# Swaps in a nanobody against a Xenopus pyrin domain protein

The target was a pyrin domain-containing protein from Xenopus tropicalis, possibly just one domain of it.

Target sequence: MGKTTWDALVLTLGNLPPEKFIMFKGKLNNFNVPGINRVTRSELEGKSVIDVADLLIRRYTKAKGIQVTLMVLAEIGEREACEELREALKGVEDYNEPMETADSMR

Starting nanobody, numbered sequentially along the chain: EVQLVESGGGLVQTGDSLRLSCAASGSFKSFIYMAWFRQAPGKQRELVARVYGDGSTFYADFAKVRFTISRDTAKQTVYLQMSSLRPEDTAVYYCAVFNRRDLYWGQGTQVTVSS

Structure prediction before any mutation:
């Protein structure tokens, strides 16, 4: 069980079947967030779970990185992984859930 | 909690246009995006287009010239205007909404484009 947002991402992505992690990277490459540069294929090619977790936080920050992760996991049919990530984050000190009234993608 | 009902699919000829509609019930104030996906027989479900809460859009490469996503916030409805349809556009088209927690899917509407 990780103690940070990074730990939760690594655990969740690391538990994916290898083919699902490949799908995750593919969907992430084609996922845009208004105002943030798209993650390129070269940034994802050959990258491990650890590298991708670092990239998600670095590119999007913690809150948006989690939201992007949840959206991509949902799009590849990984509902259980989404739930596991949400549960892992409940005990994480460096993560604050976005307020319900805020547009988290802005 | 969001419920989605697609309509507007059907059998059309190459070159025709179709407009798909998706009626959503529930709150749009907390959604991240609304989108259209499609799935042809034997293929993975693929993104067609997204519209975000701020009105910005994103299109898959195959869609960006021929398709337009839009929404009517007063009616809680999202549309997909499809033009210059081709046989390869034949698929079940799914409306999707990602709120703050979950991705909701409609039941799908069949679009069939004949030669």
């Amino acid at each position: 069980m990780g103690k940070t947002t990074w730990d939760a991402l690594v655990l969740t992505l690391g538990n994916l079947p290898p083919e699902k992690f490949i799908m995750f990277k593919g969907k992430l490459n084609n996922f845009n967030v208004p105002g943030i540069n798209r993650v390129t294929r070269s940034e994802l090619e050959g990258k491990s779970v650890i590298d991708v977790a670092d990239l998600l936080i670095r590119r999007y920050t913690k809150a948006k990185g989690i939201q992007v992760t949840l959206m991509v996991l949902a799009e590849i049919g990984e509902r259980e992984a989404c739930e596991e990530l949400r549960e892992a984050l409940k005990g994480v000190e460096d993560y604050n859930e976005p307020m319900e009234t805020a547009d988290s993608m802005r | 909690e969001v419920q989605l009902v697609e309509s507007g699919g059907g059998l059309v000829q190459t070159g025709d246009s179709l407009r798909l509609s998706c009626a959503a019930s529930g709150s749009f104030k907390s959604f991240i995006y609304m989108a259209w996906f499609r799935q042809a027989p034997g293929k993975q479900r693929e993104l067609v287009a997204r519209v975000y809460g701020d009105g910005s859009t994103f299109y898959a490469d195959f869609a960006k010239v021929r398709f337009t996503i839009s929404r009517d916030t007063a009616k809680q409805t999202v549309y997909l205007q499809m033009s210059s349809l081709r046989p390869e556009d034949t698929a079940v088209y799914y409306c999707a909404v990602f709120n703050r927690r979950d991705l909701y899917w409609g039941q799908g509407t069949q679009v069939t484009v004949s030669s």

All structures and effects on binding here are a model's informed guesses, not measurements.

## Y52N

The first mutant altered Y52 in CDR2 of the starting design, our initial reference. Its ring lay against target N32 and P34, and it hydrogen-bonded to the N32 backbone. The predicted hold on the target was looser. The mutant could not be placed reliably, perhaps because a small polar amide replaces little of the ring's nonpolar surface.

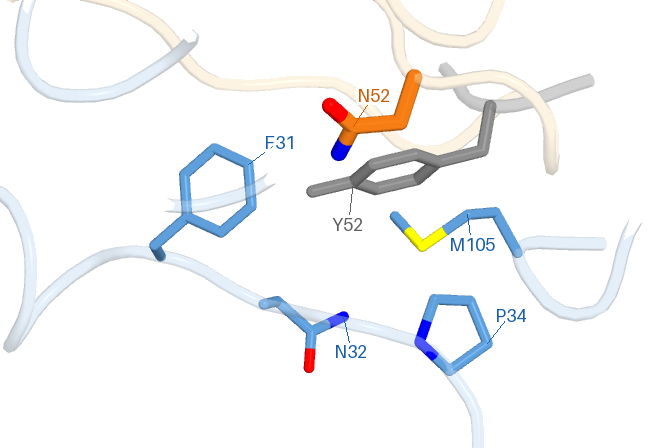
Y52N near target F31, N32 and P34, with the old side chain gray, the new one orange and target residues blue. In every panel, a dashed line is a polar contact in that particular model; the text goes by what most predictions agree on, which may be fewer bonds.

## Y33S/G53Y/F98Y/D102E

In CDR1, Y33 rested on target F31 and M71 and hydrogen-bonded to target E75. In CDR3, F98 covered target L70 and M71, while G53 (CDR2) and D102 (CDR3) only grazed the target. This mutant was expected to be less able to bind, and its position was uncertain. Losing a ring at 33 may have hurt, but four simultaneous swaps cannot be untangled.

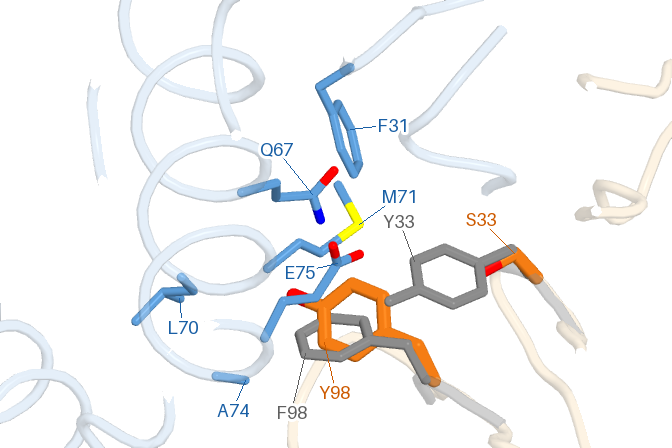
F98Y and Y33S laid onto the reference pose, near target F31, L70, M71 and E75.

## S56H

S56 in CDR2 touched target P34. S56H was predicted to bind about as well as the reference, which was kept. Histidine still met P34. Binder Y52 lost its hydrogen bond and its P34 contact, while F98 reached target A74 and D102 formed a salt bridge with target R79. These shifts may have cancelled out.

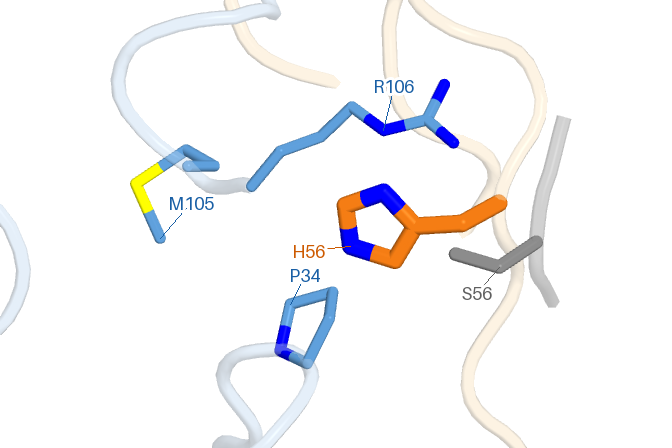
S56H near target P34, M105 and R106.

## D102Q

D102 barely brushed target R86. Per the model, binding after D102Q moved downward, with no dependable pose. So faint a contact hardly explains this, though aspartate may have helped through attraction to the arginine or by shaping CDR3.

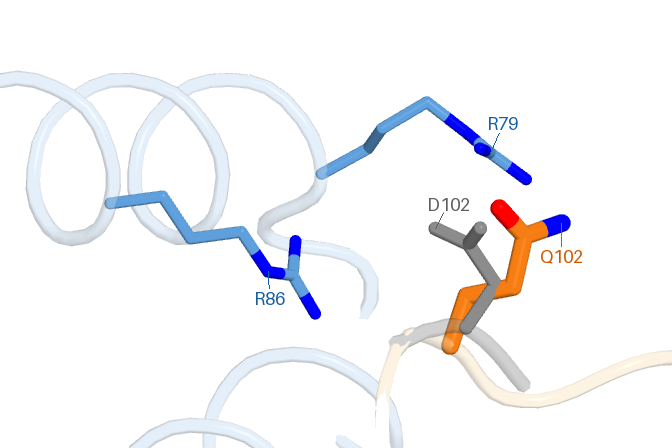
D102Q laid onto the reference pose, near target R79 and R86.

## Y33H/Y52R/D54N/D102I

Y33 lay on target F31 and M71, Y52 on target N32 and P34, and D102 near target R86. D54 in CDR2 formed a salt bridge with target R106. Predicted affinity turned out lower, and no convincing complex emerged. Replacing two tyrosines and removing two negative charges left several possible causes.

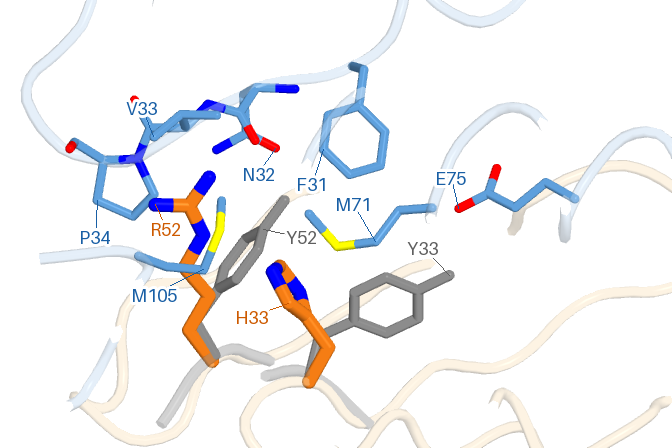
Y52R and Y33H laid onto the reference pose, near target F31, P34, M71 and E75.

## G53R

G53 made only glancing contact with target D103. G53R was a probable impairment, and the model could not settle on a pose. Although arginine can pair with aspartate, this turn of CDR2 may need the flexibility or small size of glycine.

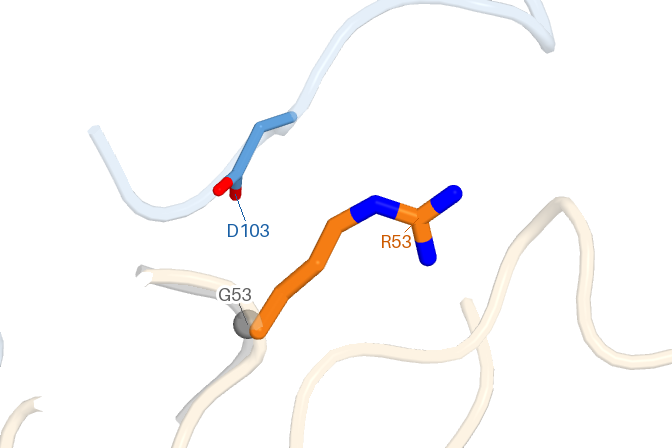
G53R laid onto the reference pose, near target D103.

## R50Y

R50 in CDR2 leaned on target F31 and formed a salt bridge with target E75. With tyrosine there, the computed hold was looser and the placement doubtful. A ring might still pack against F31, but it cannot supply the positive charge that probably suited E75.

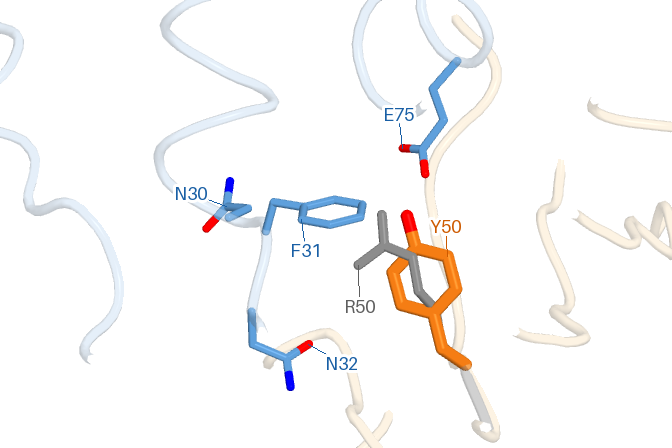
R50Y laid onto the reference pose, near target F31 and E75.

## R101Q

R101 in CDR3 hydrogen-bonded through its backbone to target R86 and lay against it, bringing two positive charges close. R101Q was expected to leave the binder less able to bind, and gave no trustworthy pose. Removing the repulsion was evidently not enough, perhaps because glutamine offers less nonpolar surface for packing.

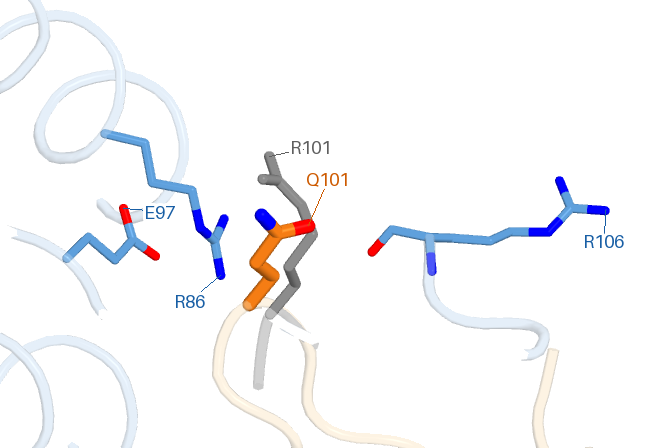
R101Q near target R86, E97 and R106.

## Y33F/Y52K/F58V/R100H

Y33 hydrogen-bonded to target E75, and Y52 to the backbone of target N32. F58 in CDR2 touched target N30, N32 and R38, while R100 in CDR3 hydrogen-bonded to the target backbone from P98 to E100. The mutant was predicted to bind less avidly than the reference. Its pose was unresolved, and the loss of any of these side chains could have been responsible.

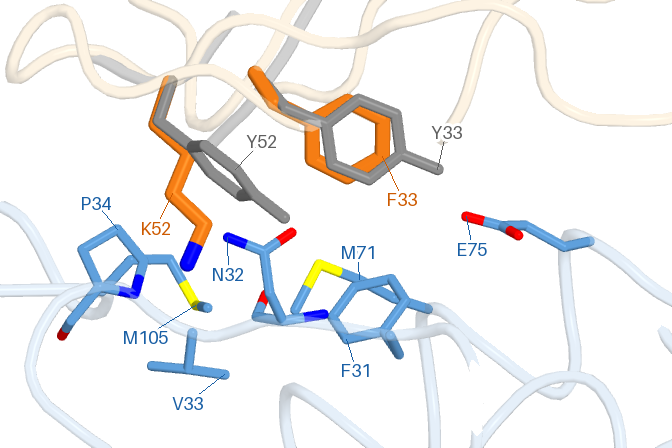
Y33F and Y52K laid onto the reference pose, near target F31, N32, P34 and E75.

## L103A

L103 in CDR3 sat against target A74 and E75. Modelled binding after L103A moved downward, without a reliable pose. Alanine was probably too short to cover this stretch of helix, or to support the binder's own loop.

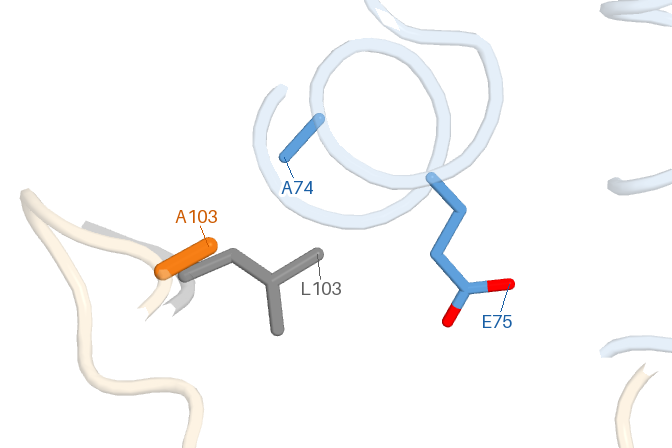
L103A laid onto the reference pose, near target A74 and E75.

## Y33I/G53A/D54E/D102Y

Y33 contacted target F31, M71 and E75, and D54 paired with target R106. G53 and D102 skimmed target D103 and R86, respectively. Computed affinity turned out lower, and the complex was poorly defined. Isoleucine cannot make tyrosine's hydrogen bond to E75, but the other swaps may have mattered as much.

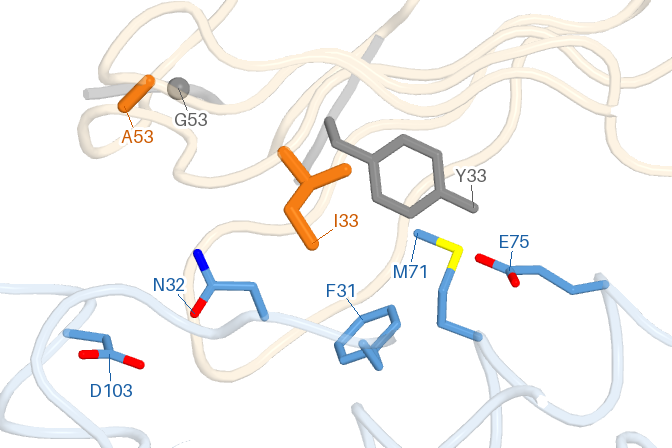
Y33I and G53A near target F31, M71, E75 and D103.

## Y52I

Y52 still held target N32 and P34 through packing and a hydrogen bond to the N32 backbone. Y52I was a probable improvement, and a large one, so it became the reference.

Isoleucine only lightly touched target residues F31 to P34, but the whole binder shifted. Y33 and framework L47 now packed against target E75, while F58 left target N32 and R38, and R101 stopped packing on target R86. Framework R45 came near the like-charged target R79. A compact hydrophobic side chain may have let the binder seat better overall, which would explain more than its own contacts did.

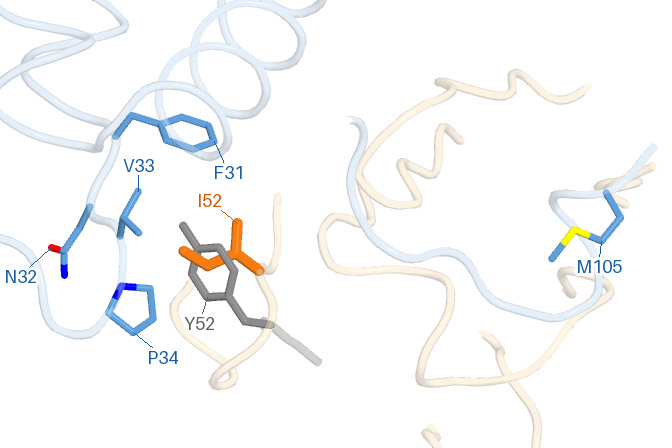
Y52I near target F31, N32, V33 and P34.

## K29F/I32V/N99D/R101L

In CDR1, K29 grazed target T101, and I32 grazed target Q67 and M71. N99 in CDR3 had no lasting contact. R101 now formed a salt bridge with target E100, alongside its backbone hydrogen bond to target R86. The predicted hold became tighter, and all four swaps entered the reference.

F29 rested on target T101 and V32 on target M105, while D99 remained out of contact. L101 kept the backbone bond and settled against target L70 and Y95. Binder S56 gained a hydrogen bond to the target N32 backbone, and R100 traded some packing for a backbone hydrogen bond to target Q67. Added nonpolar contact plausibly outweighed the lost salt bridge, though no single swap can take the credit.

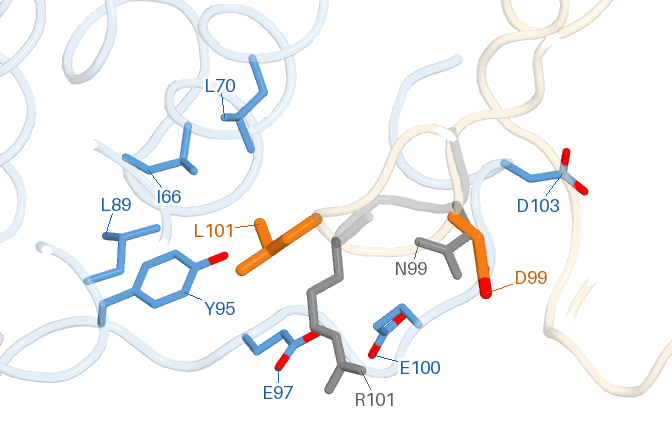
R101L and N99D near target L70, L89, Y95 and E100.

## G53Q

G53 now just brushed target P34. G53Q was expected to leave the binder far less able to bind. Glutamine found no steady partner, I52 lost its packing on target F31, and S56 lost its bond to target N32. Despite new contacts from F37 and D54, this suggested that a side chain at 53 disturbs CDR2.

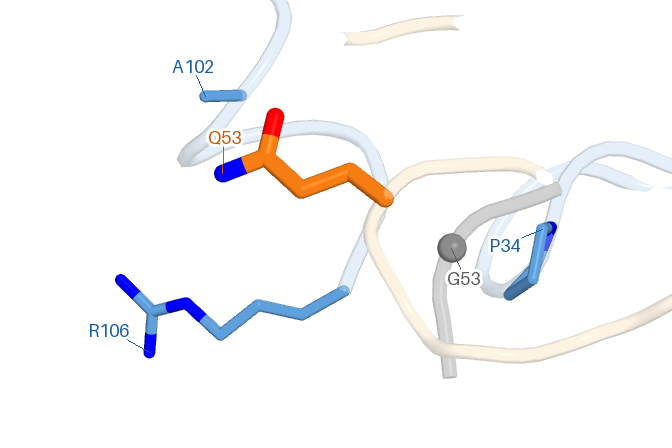
G53Q near target P34, A102 and R106.

## I52P

I52 lay against target F31. I52P was predicted to bind much less avidly than the reference, and no credible pose was found. Proline restricts the backbone and lacks an amide hydrogen, so it may have distorted CDR2.

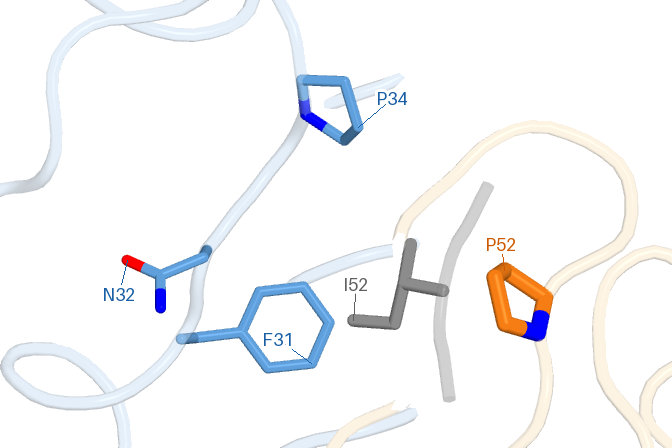
I52P near target F31, N32 and P34.

## F29L/I52Q/G53K/L101G

F29 touched target T101, I52 target F31, and L101 target L70 and Y95, while G53 skimmed target P34. Per the model, binding moved sharply downward, leaving the placement uncertain. The mutant gave up hydrophobic bulk at three positions and filled position 53, so the blame could not be assigned.

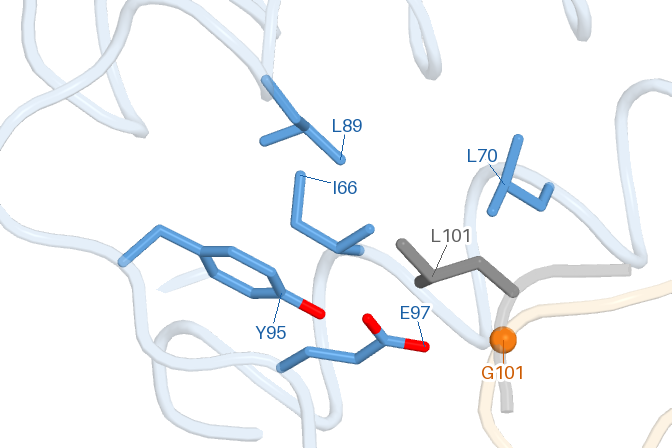
L101G laid onto the reference pose, near target L70, L89 and Y95.

## G55E

G55 in CDR2 had no persistent contact with the target. Predicted affinity following G55E turned out higher, and this mutant became the reference. Glutamate made no lasting contact either, although binder R50 no longer sat near the like-charged target K27. An effect on loop shape or overall charge is possible, but the contacts did not establish a cause.

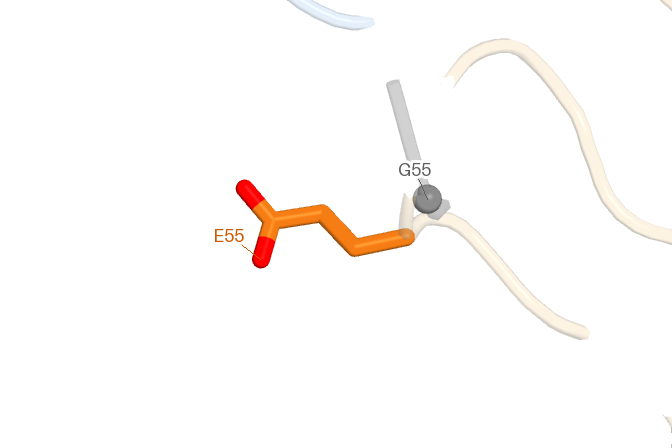
G55E, with no target residue close enough to be drawn.

## Y33F/R50L/R100Y/D102S

Y33 and R50 both packed on target F31 and bonded to target E75, and R50 also hydrogen-bonded to the target N30 backbone. The R100 backbone bonded to target Q67, and D102 formed a salt bridge with target R86. This mutant was a probable severe impairment, with no dependable pose. Removing both polar partners of E75 and the charge facing R86 is a plausible cause, though none was tested separately here.

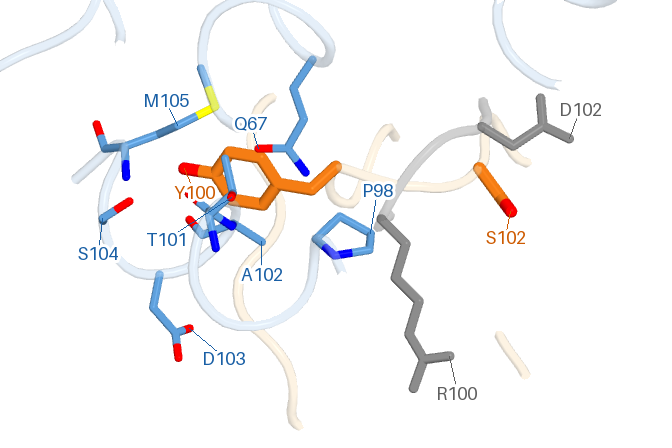
R100Y and D102S laid onto the reference pose, near target Q67, P98 and T101.

## I52L

I52 sat against both target F31 and P34. With leucine, the predicted hold was much looser. L52 kept only F31, and the binder shifted. D54 reached target P34, but S56 lost both P34 and its bond to target N32, and F98 left target Q67. Leucine is the same size as isoleucine but branches farther from the backbone, so shape probably mattered as well as hydrophobicity.

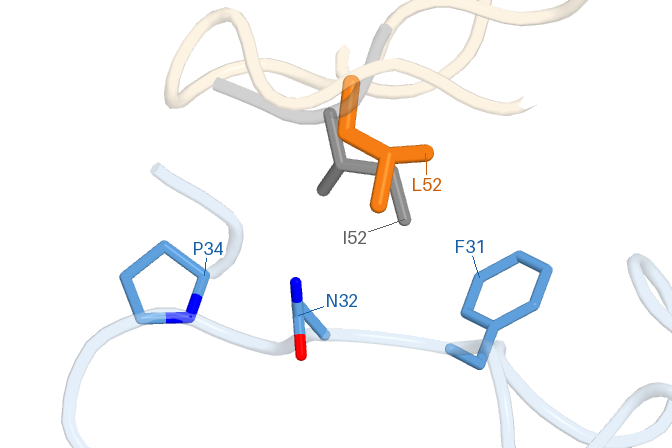
I52L near target F31, N32 and P34.

## The final design

The best design carried K29F/I32V/Y52I/G55E/N99D/R101L. It was predicted to bind far better than the starting nanobody, with a confidently modelled interface.

Final sequence: EVQLVESGGGLVQTGDSLRLSCAASGSFFSFVYMAWFRQAPGKQRELVARVIGDESTFYADFAKVRFTISRDTAKQTVYLQMSSLRPEDTAVYYCAVFDRLDLYWGQGTQVTVSS

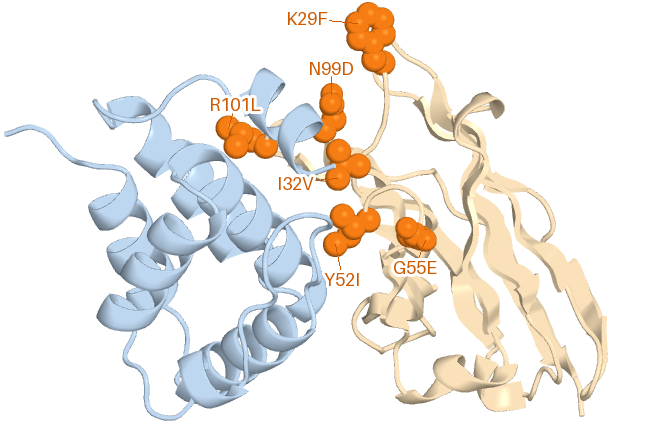
The whole final complex, with the target pale blue, the binder pale orange and side chains that differ from the start as orange spheres.

## What this target wants from a binder

At the target's F31 to P34 loop, the predictions favor a compact, β-branched hydrophobic residue at binder position 52. Isoleucine stood out, whereas leucine, proline and asparagine fared poorly. They also favor glycine at 53 and, for unclear reasons, glutamate at 55. Serine at 56 bonded to the target N32 backbone, though histidine was tolerated there early on.

On the target's helices, the predictions favor keeping binder Y33 and R50, which combined packing on target F31 with polar bonds to target E75, flanked by binder F37 and L47. Nonpolar side chains covered the rest: binder F98 on target L70 and M71, L101 on target L70 and L89, and V32 on target M105. Binder aspartates 54 and 102 paired with target R106 and R86. Support for positions 32, 33, 54 and 98, and for leucine at 101, came only from contacts and combined swaps.

The predictions argue against giving position 53 a side chain, removing the charge at 50 or 102, or trimming L103 to alanine, even where the original residue seems hardly to touch the target.